# A minibinder against an Ilumatobacter MOSC domain

An arginine on a surface loop is the landmark of this site on the MOSC domain-containing protein from Ilumatobacter. Other arginines lie nearby, along with an exposed stretch of backbone. All structures and binding outcomes here are computed, and none is measured.

Target: MSRVTSLTTAATYGSALQSHDEVTATEGVGIVGDRHAGGVRQVTIVCTGELMLAAAELGVDTIDGAATRRNIVVDCEQLPREHGSRIVIGDVELEVWRDCAPCNLMDELFGDGARAALRQRAGVSATVVRGGTIRVGDPVKL

Starting binder: MKETKIVLFEKLMPEEDASENVGEEHKDTKAGKTFEALKKEAEKEYPDYEIISFDVMAESAKDKPDYAYVDVEFRLEKKN

A model of the two together, with the target as the first chain:
Amino acid sequence: MSRVTSLTTAATYGSALQSHDEVTATEGVGIVGDRHAGGVRQVTIVCTGELMLAAAELGVDTIDGAATRRNIVVDCEQLPREHGSRIVIGDVELEVWRDCAPCNLMDELFGDGARAALRQRAGVSATVVRGGTIRVGDPVKL
Amino acid sequence: MKETKIVLFEKLMPEEDASENVGEEHKDTKAGKTFEALKKEAEKEYPDYEIISFDVMAESAKDKPDYAYVDVEFRLEKKN
């Protein structure tokens, strides 16, 4: 029952986020038009359940998943973090690379203490092992 | 068309010091200084290439709580 709730990209380092209803994920590359494409951490994913725990710890109502600068927001309780874990979104298959560390940027975005509240809650990076189109509303299998 | 490649350079540091913010405004931070050191390493290792762009993230270090990598993927283009 988990689904994609948001898709964002940024063309280059430091450029503004752009929201999408759908994106193309290319096997071995990442999301077309995104700054991560071509590397080893091709796609980034964050989930609302972990962000809700971070928001509660931080004392705020919500943390907007799109504002975390992660490509894909999923409405699940938690994400797998082990290298090699698989995440399937529609027909697209992703393989977890690493846990994304929250950095000082998170404090700038969400307030003092956000970096600490987001430890192990700031998403994962992954590679695309089977490409296709990802759409807001697509089912996610963990 | 010119030959291009993407290469990863990274440095382990305390999590509170790791940051994606490495541009000119952040050159005096530990992350900014680390970025510049990694850039020089990439230039030395790939002297026949020019850095045309980069992407930076902070990523957790397995089995090292309170530490993170500042990792940089440099996009290189072969010089003529």
């Amino acid at each position: 029952m988990s689904r994609v709730t948001s898709l964002t990209t940024a063309a280059t380092y430091g450029s503004a986020l752009q929201s999408h209803d759908e994106v193309t994920a290319t096997e071995g590359v990442g999301i077309v038009g995104d700054r991560h494409a071509g590397g080893v951490r091709q796609v980034t994913i964050v989930c609302t359940g972990e962000l809700m725990l971070a928001a509660a710890e931080l004392g705020v109502d919500t943390i907007d998943g799109a504002a975390t600068r992660r490509n894909i927001v999923v409405d699940c309780e938690q994400l797998p973090r082990e290298h090699g874990s698989r995440i399937v979104i529609g027909d697209v298959e992703l393989e977890v690379w690493r846990d994304c560390a929250p950095c000082n940027l998170m404090d700038e975005l969400f307030g003092d203490g956000a970096r600490a509240a987001l430890r192990q809650r700031a998403g994962v990076s992954a590679t695309v092992v089977r490409g296709g189109t990802i759409r807001v509303g697509d089912p996610v299998k963990l | 068309m010119k030959e291009t490649k993407i290469v990863l350079f990274e440095k382990l540091m305390p999590e509170e010091d790791a940051s994606e913010n490495v541009g000119e405004e952040h050159k005096d931070t530990k992350a900014g200084k680390t970025f510049e050191a990694l850039k020089k390493e990439a230039e030395k290792e790939y002297p026949d290439y020019e850095i045309i762009s980069f992407d930076v993230m902070a990523e957790s270090a397995k089995d090292k709580p309170d530490y993170a990598y500042v990792d940089v993927e440099f996009r290189l283009e072969k010089k003529n």

The binder's second and third strands meet that landmark, target Arg41, while its first helix approaches target Arg115 and Arg119. Each mutant is made from the baseline, the best design so far. Mutated residues always belong to the binder.

## The rim and the Arg41 loop

With lysine in place of Asp66 and aspartate in place of Arg75, predicted affinity is far lower. No reliable complex emerges, so explanations rest on the old contacts. Asp66 forms a salt bridge with target Arg119, which lysine would repel. Arg75 hydrogen-bonds to the backbone of target Ala37, a role aspartate is poorly suited to.

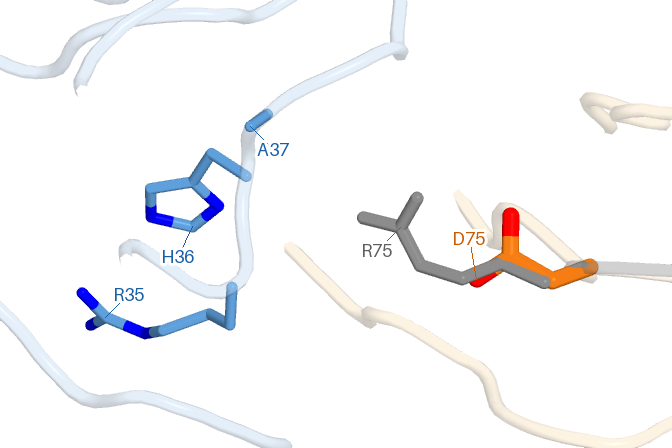
Aspartate in place of Arg75, overlaid on the baseline pose near target Arg35, His36 and Ala37, with the old side chain gray, the new orange and target residues blue. Throughout, dashed lines are the polar contacts of just the one model drawn; only those that persist from model to model count as bonds in the text.

Proline in place of Glu20, aspartate in place of Tyr69 and tryptophan in place of Arg75 come out far behind in the prediction. The binder finds no convincing placement. Proline cannot keep Glu20's salt bridge to target Arg70, aspartate lacks the ring Tyr69 lays against target Arg98, and the Ala37 bond is again at risk.

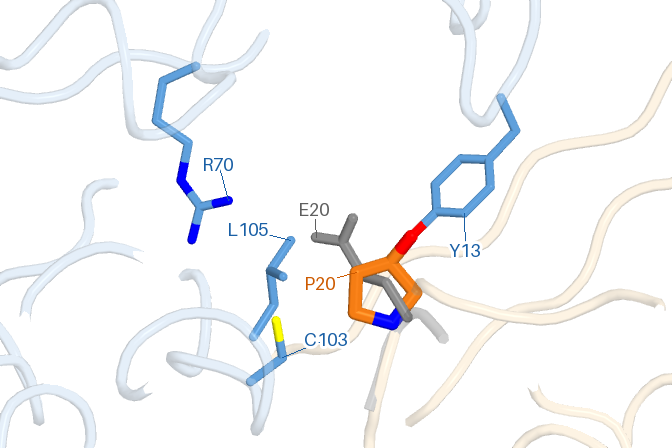
Proline in place of Glu20, with target Tyr13, Arg70, Cys103 and Leu105.

Glycine in place of Ala18, with asparagine in place of Asp55, is expected to hurt greatly. The docking becomes uncertain. Ala18 only grazes the target, though glycine may loosen its helix. Asp55, on the second strand, hydrogen-bonds to target His36 and forms a salt bridge with Arg41 that neutral asparagine cannot supply.

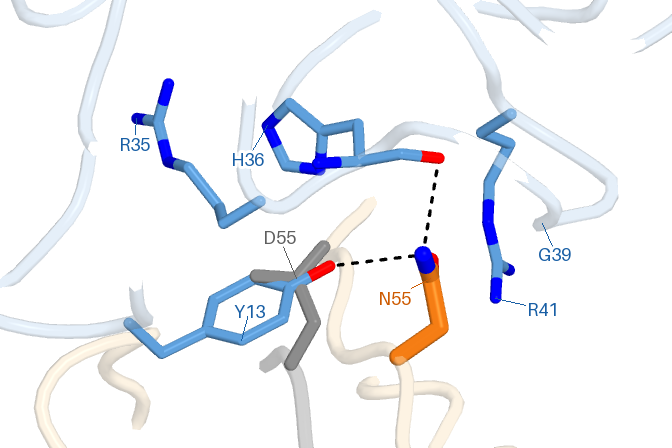
Asparagine in place of Asp55, with target Arg35, His36 and Arg41.

The modelled interface deteriorates sharply with methionine in place of Glu10, threonine in place of Asp17 and tryptophan in place of Glu73. No dependable pose remains. Asp17 has no steady contact, but Glu10 pairs with target Arg98 and Glu73 with target Arg41. Hydrophobic replacements plausibly suit these charged partners poorly.

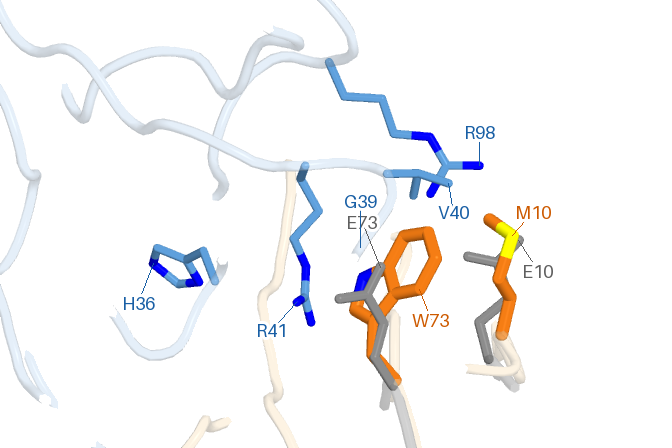
Tryptophan in place of Glu73 and methionine in place of Glu10, overlaid on the baseline pose near target Val40, Arg41 and Arg98.

## The paired strand and its neighbours

Arginine in place of Ser19, tyrosine in place of Ala58 and methionine in place of Arg75 are expected to reduce affinity greatly. The complex is again unresolved. Ala58 bonds backbone to backbone with target Ala101, and a large ring might crowd that pairing. Arginine also adds positive charge near a basic surface, while methionine's side chain cannot donate a bond to Ala37.

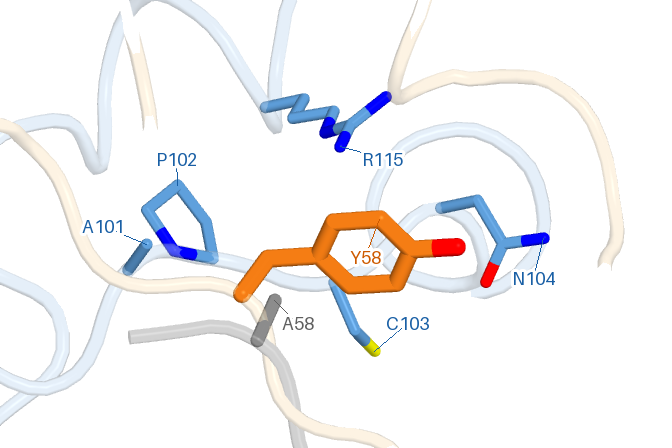
Tyrosine in place of Ala58, with target Ala101, Pro102, Cys103 and Arg115.

Glycine in place of Asp48, phenylalanine in place of Tyr49 and alanine in place of Asp71 are expected to enhance affinity. Positions 48 and 49 make no steady target contact. On the third strand, alanine gives up salt bridges to target Arg41 and Arg98 but keeps the backbone bond to Arg41. Binder Glu59 now packs against Arg41, and Ser19 gains a backbone bond to target Asn104 as Glu20 loses its contacts. Relief of crowding among the binder's acids is one possible explanation. All three mutations enter the baseline.

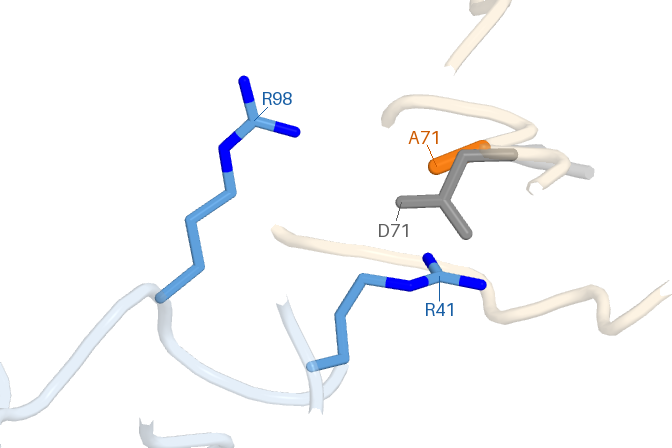
Alanine in place of Asp71, with target Arg41 and Arg98.

Glutamine in place of both Glu15 and Glu73 leaves predicted affinity about the same. Salt bridges to target Arg119 and Arg41 become hydrogen bonds, so polar contact appears sufficient at these positions. The baseline stays.

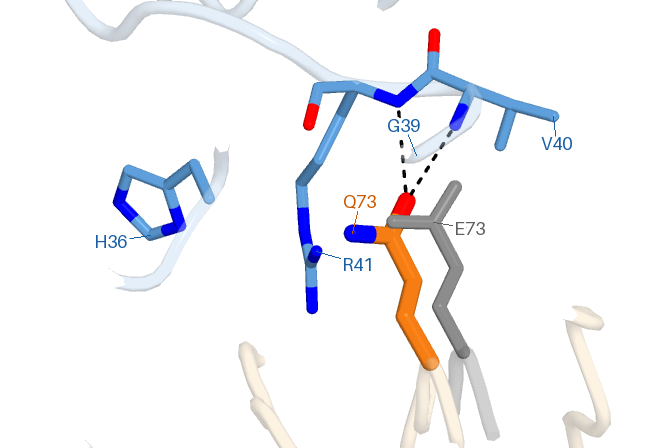
Glutamine in place of Glu73, with target Gly39, Val40 and Arg41.

Isoleucine in place of Val56, with arginine in place of Glu59, comes out far behind in the prediction. No trustworthy pose is found. Val56 rests on target Tyr13, and isoleucine is a modest change. Glu59 bridges target Arg41 and Arg98 and hydrogen-bonds to Trp97, making charge reversal the likelier problem.

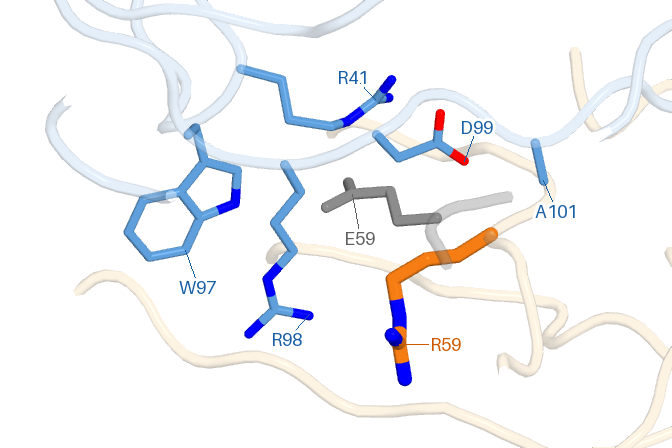
Arginine in place of Glu59, with target Arg41, Trp97 and Arg98.

## Around the target's arginines

Predicted affinity is much lower with methionine in place of Pro65 and tyrosine in place of Arg75. The binder's position becomes unclear. Pro65 makes a backbone bond to target Arg119 and may stiffen its own loop, while tyrosine may not reproduce arginine's bond to target Ala37.

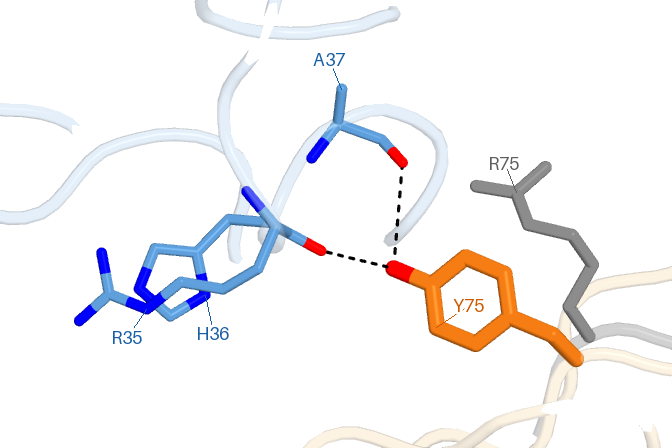
Tyrosine in place of Arg75, with target Arg35, His36 and Ala37.

Aspartate in place of both Gly48 and Ala71 is expected to hurt badly. Asp71 regains its salt bridge to target Arg41, yet binder Ser19 loses its hold on target Cys103 and Asn104. Phe49 alone thus seems unable to sustain the earlier gain. Position 71 is the likelier cause because it touches the target, though position 48 could act through the fold.

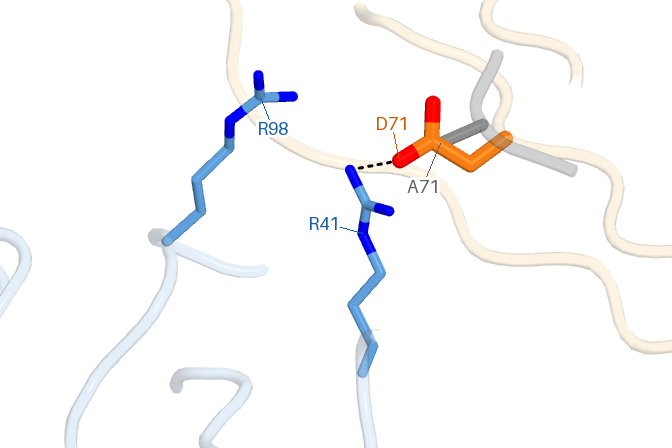
Aspartate in place of Ala71, with target Arg41 and Arg98.

With lysine in place of Glu59 and glutamine in place of Glu73, the modelled interface deteriorates severely. No credible complex forms. Since Gln73 is tolerated in an earlier mutant, suspicion falls on lysine, which would put positive charge between target Arg41 and Arg98.

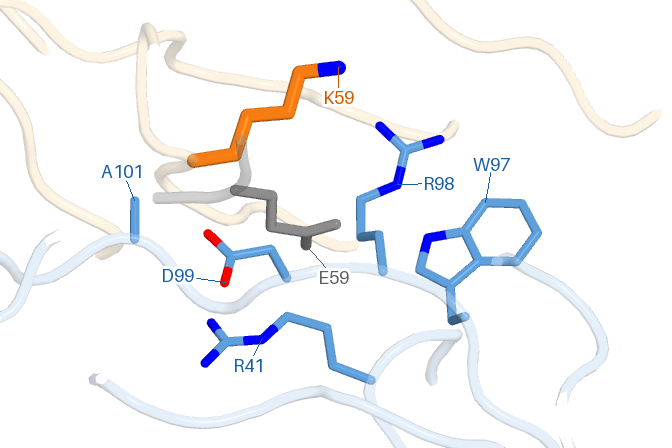
Lysine in place of Glu59, with target Arg41, Trp97 and Arg98.

Isoleucine in place of Glu15 and methionine in place of Asn21 are expected to reduce affinity sharply. The pose is left in doubt. Asn21 merely brushes target Leu105, whereas Glu15 pairs with target Arg119. Unlike glutamine, isoleucine offers that arginine no polar side chain.

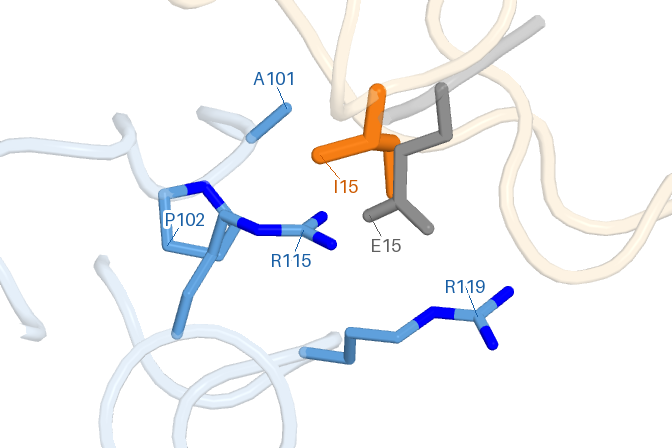
Isoleucine in place of Glu15, overlaid on the baseline pose near target Arg115 and Arg119.

## The second strand and the helix

Glutamine in place of Glu10, tyrosine in place of Glu16 and phenylalanine in place of Ala58 come out far behind in the prediction. Tyr16 packs against target Arg115 and Phe58 against target Cys103. However, Gln10 trades the Arg98 salt bridge for a hydrogen bond to Arg41, and binder Asp55 loses its bonds to Arg41. The added packing apparently cannot compensate.

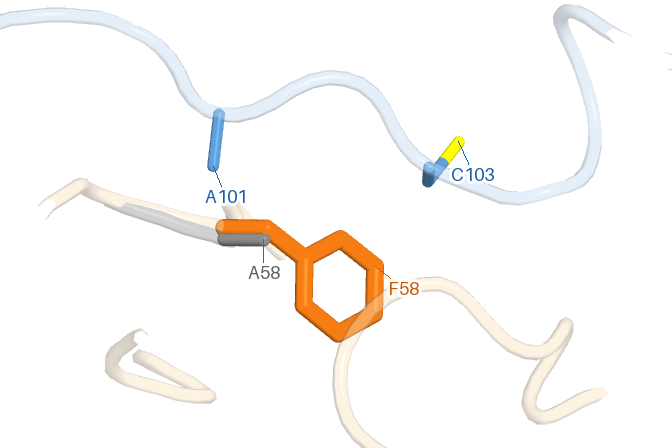
Phenylalanine in place of Ala58, with target Ala101 and Cys103.

Predicted affinity is lower with phenylalanine in place of Met57, asparagine in place of Ser60 and glycine in place of Ala71. Asn60 preserves the bonds to target Asp99. Phe57 reaches target Trp97 but leaves His36, Thr44 and Cys100, and Gly71 drops the backbone bond to Arg41. Either loss could matter.

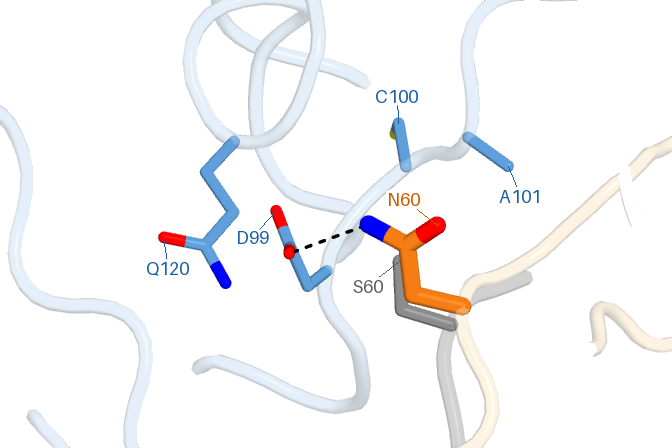
Asparagine in place of Ser60, with target Asp99, Cys100 and Ala101.

The modelled interface improves with aspartate in place of Glu15 and isoleucine in place of Ala58. The shorter acid switches its salt bridge from target Arg119 to Arg115, against which binder Ser19 now packs. Isoleucine keeps the backbone pairing with target Ala101 and adds packing there, perhaps filling space that suits rings less well. Their separate contributions are unknown, and both join the baseline.

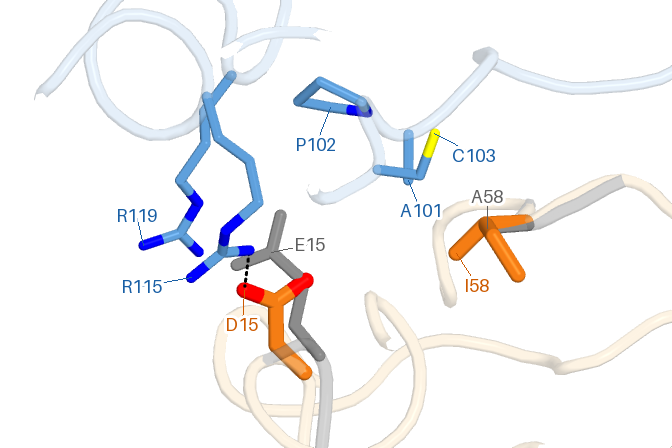
Aspartate in place of Glu15 and isoleucine in place of Ala58, with target Ala101, Arg115 and Arg119.

Asparagine in place of Ser19, with tyrosine in place of Met57, is expected to hurt greatly. Asn19 loses serine's bonds to target Asn104 and Arg115. Tyr57 gains hydrogen bonds to target His36 and Arg41 but leaves Thr44, and binder Asp55 loses its Arg41 salt bridge. Flexible methionine may fit here better than either ring tried.

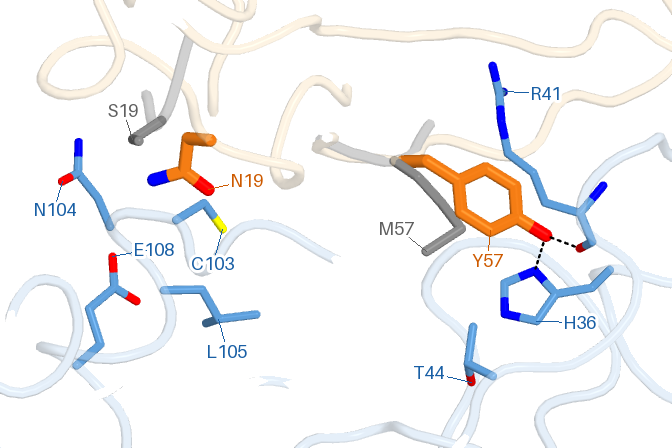
Tyrosine in place of Met57 and asparagine in place of Ser19, with target His36, Arg41, Thr44, Asn104 and Glu108.

## What this target wants

The best design carries Asp15, Gly48, Phe49, Ile58 and Ala71. It comes out far ahead of the start in the prediction, with a confidently modelled interface.

Final binder: MKETKIVLFEKLMPDEDASENVGEEHKDTKAGKTFEALKKEAEKEYPGFEIISFDVMIESAKDKPDYAYVAVEFRLEKKN

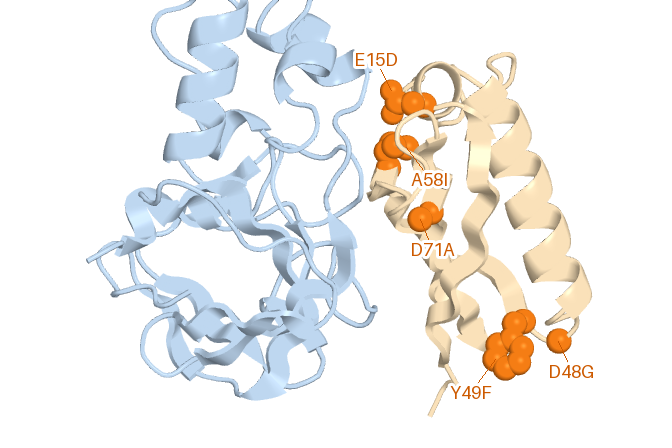
The final complex, with the target pale blue, the binder pale orange and side chains that differ from the start as orange spheres.

The predictions favor a binder strand paired through positions 58 and 60 with target Ala101 and Asp99, with isoleucine at 58 and flexible methionine at 57. They favor acids at 10, 55 and 59 facing target Arg41 and Arg98, acidic or amide side chains at 15 and 73, and alanine at 71. Small, polar Ser19 and the Arg75 bond to target Ala37 look worth keeping. Because mutations come in groups, these preferences remain inferences. The predictions argue against positive charge at 59, rings at 57 or 58, hydrophobic side chains at 15 or 73, and aspartate at 71 despite the salt bridge it offers.